Designing a minibinder against an NlpE-like protein

Target, an NlpE-like protein: MSKLKIGSLLLFLFLGLNHGFSQTYKFKTTGLSVSVKEGKGKFGDWSELKPVSILVNLDTNKNRIVIYSEVIQLFEIIESLPVEESTTDLVYPFVCKDNNGEDCTLSFITRKKQDNRKQLYVKYEDRVFAYNIVNFE

Starting binder: MKSKKEEIKEYIESAERISVLLNELVKKYTADELAEAMEVFFEAAKEYGLEIIEIGLNALLASYNSGKTKEQFIEQFKEKDF

Computed backbone of the complex, before any changes:
């Protein structure tokens, strides 16, 4: 099946949906930086911040978080941990498994001392993806 | 057998490609519409490969640019070799 026919089929399925969307929290990323654990468990320097704009959807009713990139990142929420608040940060942490079954923690962070800017950290044992995010309505 | 560094590089490059398309799509569709479309494309990508996401996003952009209504597209699909 040609890519054009596949794209038309995908669009047909999308347009065939009749209802509004479930209540979710939507974010758009504005940047991405990554840190990788090297050698004996030390995380390396953060990569160059890349301006990336991708959609993030948090659906607490379906217990999932999705980061919509070509390398699909679907996260099943196993446990919503208690909100952590300090003088500098407000943190909403979620214990997750990704779509490959790997354990990770996703944390939505408001940096109270940095004009309440928002970030999303996706933390694995050996790597951390740090997104700058904004609300997307 | 890719190294972790190479996997991350590929991820960042993919995110950059999607960003180009999404930057245009946010001007044309609502957040709810894009989230729903991405759910459809994501489910298909689980079965048929990750390139489905870019194909779907390009189709969504083409649909907006065509000016066709939802009803016009559905009728065209029924009468064409899709």

All structures here are computed, and each mutation's effect is inferred from a predicted interface rather than measured.

Step 1. What does L22K do in helix 1 of the starting binder, our first reference?

Prediction: Affinity decreases in silico. The binder's Leu22 rests against the target's Ile54 and Leu55, whereas the lysine variant cannot be placed reliably. A positive charge probably suits this greasy patch poorly, especially with the target's Lys28 nearby. The reference stays.

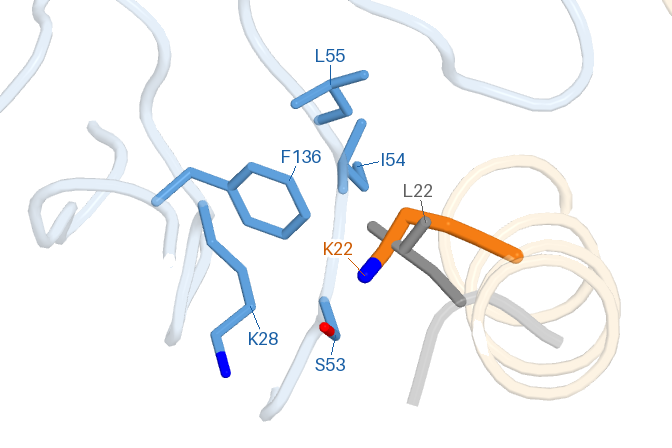
L22K near the target's Lys28, Ile54 and Leu55, with the old side chain gray, the new one orange and target residues blue. Only one of the repeated predictions is pictured each time, with dashes for its possible hydrogen bonds; the description keeps to bonds found in a majority of the models.

Step 2. How does A37V, in helix 2, fare?

Prediction: It outperforms the reference in silico and replaces it. Ala37 touches the target's Phe14, but valine has no consistent partner. The binder's Glu39 gains contact with the target's Tyr68, while its Tyr11 and Ser14 lose some interactions. These changes do not explain the improvement.

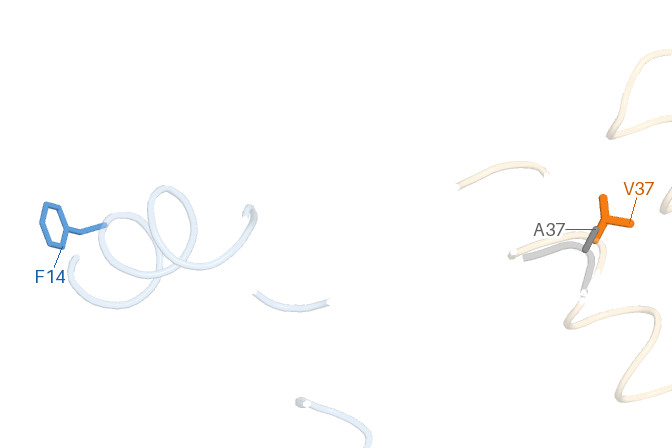
A37V with the target's Phe14.

Step 3. What follows from Y11L in helix 1, A45G in helix 2 and L50I in the next loop?

Prediction: Computed affinity falls sharply, so the reference stands. The binder's Tyr11 nestles among the target's Leu32, Ser69, Val71 and Phe129 and hydrogen-bonds to Tyr131. Binder Leu50 touches target Glu70, and Ala45 has no regular partner. The variant's placement is uncertain. Losing tyrosine's ring and hydroxyl is a plausible cause, but it is not isolated.

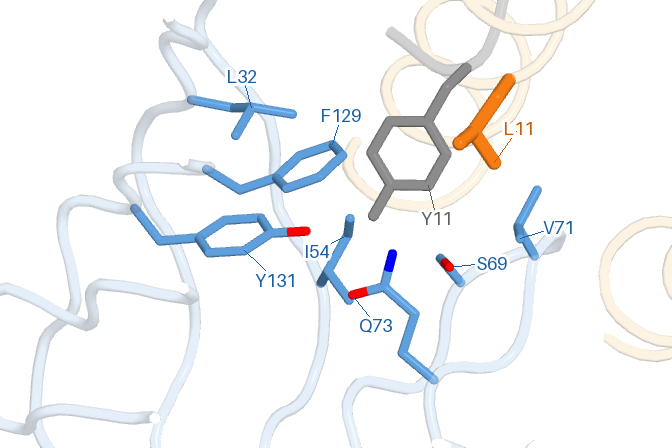
Y11L laid onto the earlier pose, among the target's Leu32, Val71, Phe129 and Tyr131.

Step 4. What about L22N and V26S in helix 1, with M38G in helix 2?

Prediction: Modelled affinity is about unchanged, and the reference is kept. Asn22 trades leucine's contacts with the target's Ser53, Ile54 and Leu55 for a hydrogen bond to the Ser53 backbone. Ser26 and Gly38 only graze the target's Phe136 and Tyr68, which valine and methionine had rested against. The new bond may offset lost packing, and position 22 apparently need not be hydrophobic.

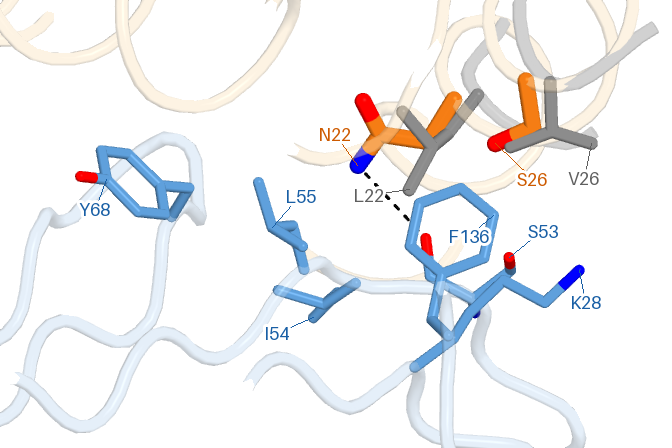
L22N and V26S near the target's Ser53, Ile54, Leu55 and Phe136.

Step 5. How does S19T, in helix 1, compare?

Prediction: It badly underperforms in silico and is dropped. The binder's Ser19 lies against the target's Val52 and Ser53 and hydrogen-bonds to the Ser53 backbone. Threonine keeps a hydroxyl, yet no dependable arrangement emerges. Its extra methyl may crowd the site or turn the hydroxyl away.

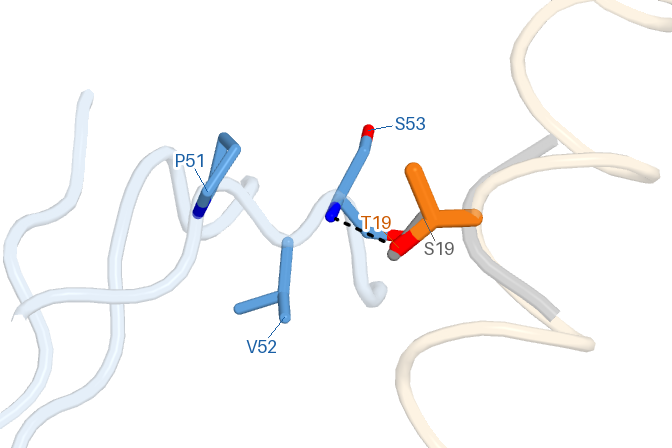
S19T beside the target's Pro51, Val52 and Ser53.

Step 6. What happens with I12L and I18K, both in helix 1?

Prediction: Expected affinity drops steeply, leaving the reference in place. The binder's Ile12 contacts the target's Val34 and Lys50, and Ile18 meets Ser69 and Glu70. Lysine might in principle pair with Glu70, but the variant finds no clear position. Either mutation could disturb the fit of this helix face.

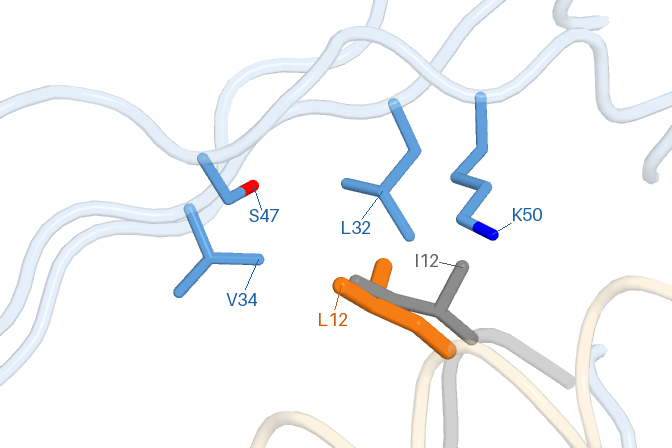
I12L near the target's Leu32, Val34 and Lys50.

Step 7. What is the effect of A15L in helix 1?

Prediction: The variant underperforms in silico and is set aside. The binder's Ala15 sits against the target's Val52, and with leucine the docking becomes uncertain. The helix probably approaches too closely here to admit a larger side chain.

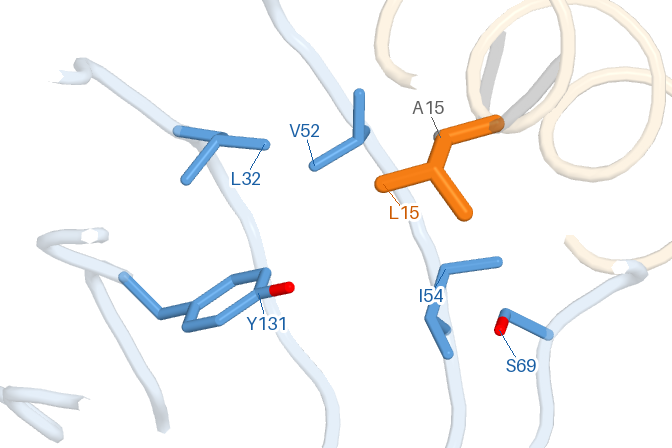
A15L near the target's Leu32, Val52 and Ile54.

Step 8. How do K4R in helix 1 and E39Q in helix 2 fare together?

Prediction: A large decrease in computed affinity leaves the reference unchanged. The binder's Lys4 forms a salt bridge with the target's Asp126, while Glu39 forms one with Arg64 and hydrogen-bonds to Tyr68. The variant has no trustworthy placement. Glutamine gives up a charge and arginine reshapes one, so either pairing could suffer.

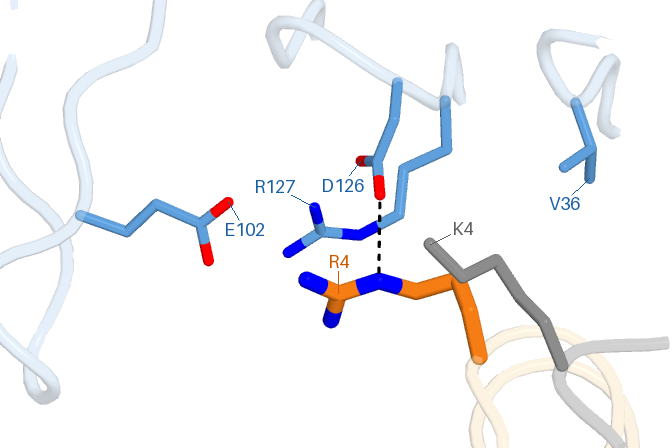
K4R near the target's Asp126 and Arg127.

Step 9. What comes of pairing Y11F with S19T in helix 1?

Prediction: The pair falls far below the reference in silico and is discarded. Phenylalanine lacks the hydroxyl that Tyr11 offers the target's Tyr131, and threonine again alters the residue facing the target's Ser53. The binder's position is unresolved. Because S19T alone does comparable damage, this says little about Y11F.

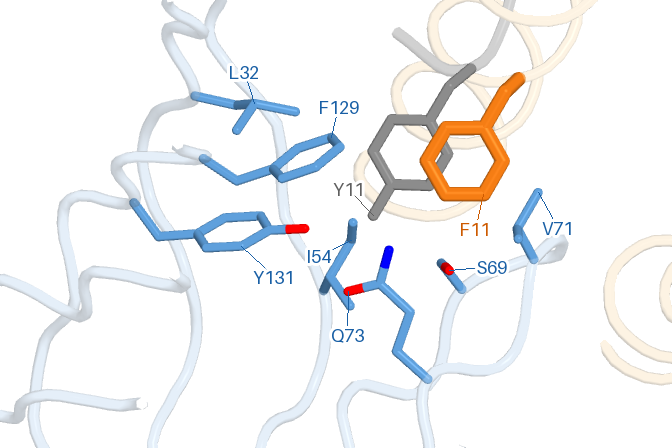
Y11F laid onto the earlier pose, near the target's Leu32, Phe129 and Tyr131.

Step 10. What about A15R in helix 1 with A31L in helix 2?

Prediction: Modelled affinity is much lower, and neither mutation is kept. The binder's Ala15 touches the target's Val52, and Ala31 touches Phe136 and Glu137. With both enlarged, no convincing complex forms. Crowding at position 15 would agree with step 7, though Leu31 may contribute.

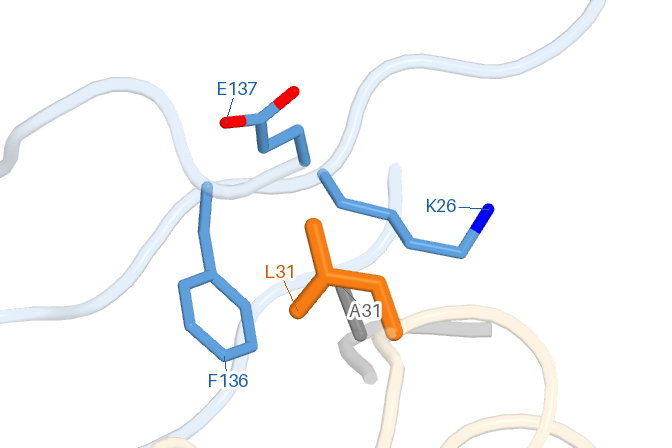
A31L laid onto the earlier pose, beside the target's Lys26, Phe136 and Glu137.

Step 11. What do S14D and E16R do in helix 1?

Prediction: They underperform heavily in silico, so the reference holds. The binder's Ser14 hydrogen-bonds to the target's Glu70, and Glu16 lies against Lys50. The variant's docking is unreliable. Each mutation would put like charges together, making repulsion a reasonable explanation, though their shares are unknown.

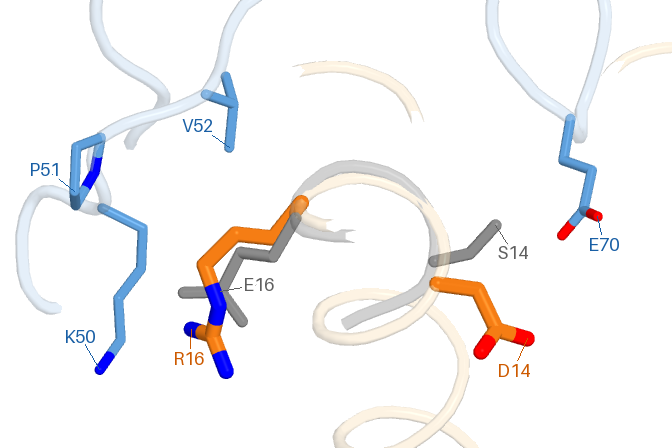
E16R and S14D laid onto the earlier pose, near the target's Lys50 and Glu70.

Step 12. How does Y11W in helix 1 fare with L50V in the loop after helix 2?

Prediction: Expected affinity decreases greatly, and the pair is dropped. No settled arrangement replaces Tyr11's contacts around the target's Leu32, Phe129 and Tyr131, or Leu50's contact with the target's Glu70. Tryptophan may not fit the tyrosine's site, but position 50 changes too, as it does in step 3, and could be responsible.

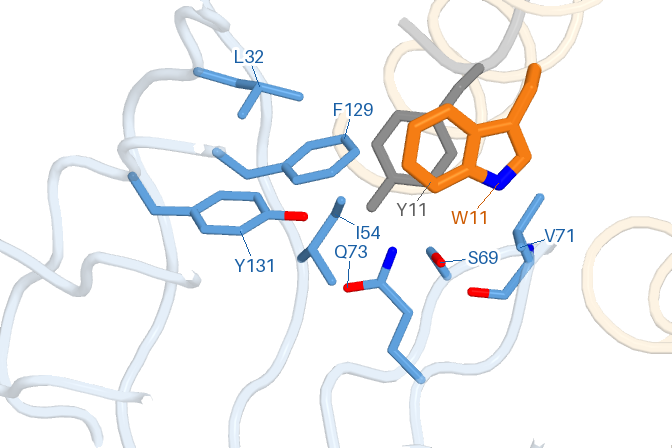
Y11W laid onto the earlier pose, among the target's Leu32, Val71, Phe129 and Tyr131.

Step 13. What follows from A35N in helix 2 and I52L in the loop after it?

Prediction: Computed affinity increases greatly, making this the new reference. Asn35 keeps alanine's contact with the target's Lys26 and adds a hydrogen bond to the Phe136 backbone. Leu52 just brushes the target's Glu70, where isoleucine had no lasting contact. The binder's Tyr11 gains a hydrogen bond to the target's Gln73, while its Asp32 loses a salt bridge with Lys26. The added hydrogen bonds may help, but neither mutation is tested alone.

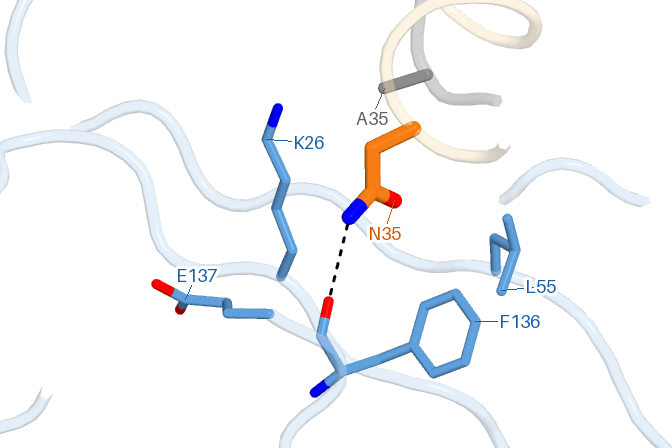
A35N near the target's Lys26, Leu55 and Phe136.

Step 14. What happens with V26L in helix 1 and N35D in helix 2?

Prediction: The variant underperforms by a wide margin in silico and is not adopted. Leu26 touches the target's Phe136 as valine did. Asp35 forms a salt bridge with the target's Lys26 but loses the bond to the Phe136 backbone. The binder shifts, pulling Ala15 and Ser19 off the target's Val52 and breaking Ser19's bond to Ser53. These losses may outweigh the new charge pair.

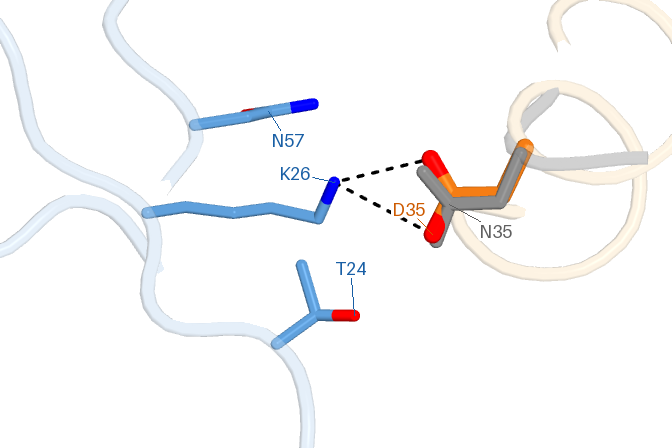
N35D near the target's Thr24, Lys26 and Asn57, with the old binder laid onto the new pose.

Step 15. How do L22F, M38F and I53K, in helices 1, 2 and 3 respectively, compare?

Prediction: Modelled affinity decreases, so the reference remains. Phe22 gains the target's Phe136 but loses Ile54. Phe38 keeps methionine's contacts with the target's Leu55 and Tyr68, adding a backbone hydrogen bond to Tyr68. Ile53 had nestled against the target's Tyr68, Ser69, Glu70 and Ile72, whereas Lys53 only skims Val71. That lost packing is a plausible, unconfirmed cause.

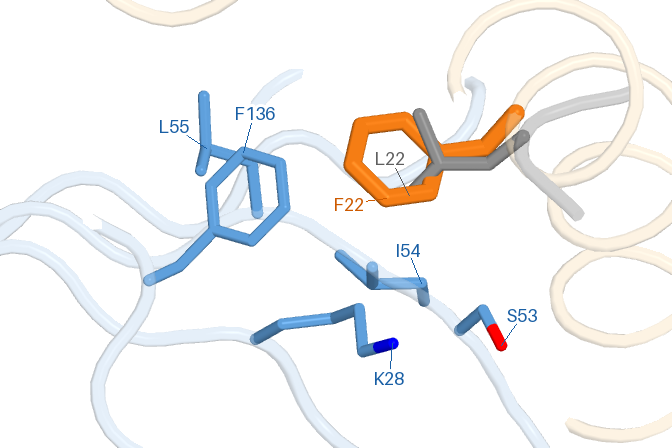
L22F near the target's Lys28, Ile54, Leu55 and Phe136.

Step 16. What is the effect of M38Q and F41M in helix 2?

Prediction: The pair underperforms in silico and is left behind. Gln38 retains methionine's contacts with the target's Leu55 and Tyr68, while Met41 loses phenylalanine's faint contact with Ile72. Such small differences do not explain the decline.

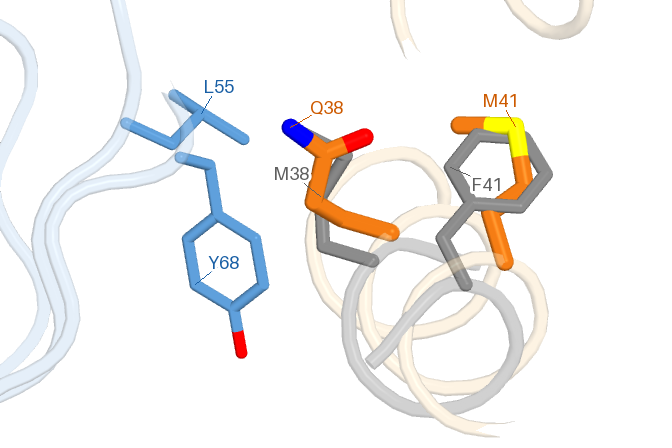
M38Q and F41M with the target's Leu55 and Tyr68.

Step 17. What about V26E in helix 1, N35F in helix 2 and E51N in the loop after helix 2?

Prediction: Affinity increases in silico, and the variant becomes the reference. Glu26 keeps valine's contact with the target's Phe136 and adds a salt bridge to Lys28. Phe35 gives up asparagine's hydrogen bond but spreads across the target's Lys26, Leu55, Val56, Asn57, Tyr68 and Phe136. Asn51 touches the target's Glu70 as well as Val71, and removes a negative charge near Glu70. The binder's Asp32 also regains its salt bridge to Lys26. Any of the three mutations could contribute.

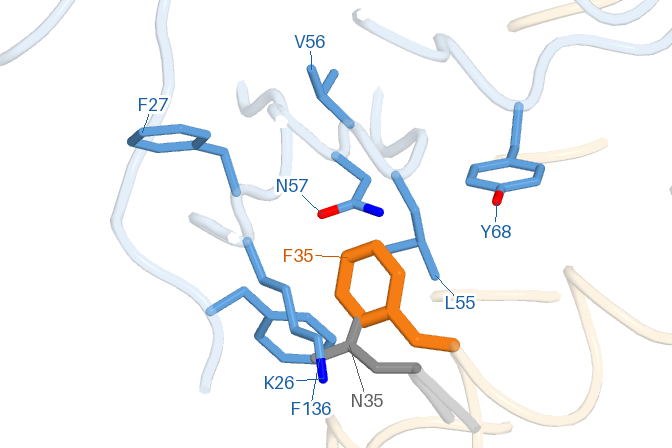
N35F among the target's Lys26, Leu55, Asn57, Tyr68 and Phe136.

The best design overall carries V26E, A35F, A37V, E51N and I52L. It far outperforms the starting binder in silico, and its interface is predicted with confidence.

Final binder: MKSKKEEIKEYIESAERISVLLNELEKKYTADELFEVMEVFFEAAKEYGLNLIEIGLNALLASYNSGKTKEQFIEQFKEKDF

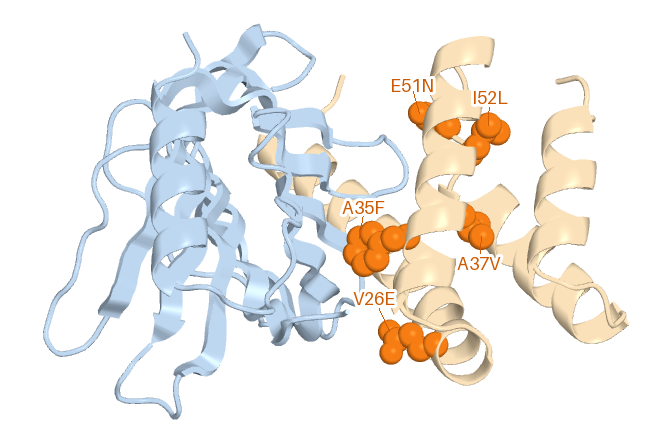
The whole final complex, with the target pale blue, the binder pale orange and side chains that differ from the start as orange spheres.

What does this target want from a binder? The predictions favor a close-fitting helix 1, with small Ala15 against the target's Val52 and Ser19 bonded to the Ser53 backbone. Single mutations give these positions the clearest support. The binder's Tyr11 supplies a ring against the target's Leu32 and Phe129 and a hydroxyl near Gln73 and Tyr131, flanked by hydrophobic Ile8, Ile12 and Ile18, though the evidence here is less direct.

Further along, the predictions favor a nonpolar surface made of the binder's Leu22, Phe35, Met38, Phe42 and Ile53, covering the target's Ile54, Leu55, Tyr68, Ile72 and Phe136. Positions 22 and 38 allow some latitude, and asparagine also features in a large computed gain at 35. Opposite charges line the rim, with the binder's Lys4, Glu26 and Asp32 facing the target's Asp126, Lys28 and Lys26 respectively. Val37 is favored without an evident contact to explain it.

The predictions argue against extra bulk at binder position 15, threonine at 19 and lysine at 22. More tentatively, they discourage lysine at 18 or 53, new like charges facing the target's Lys50 and Glu70, and a salt bridge gained at the cost of displacing helix 1.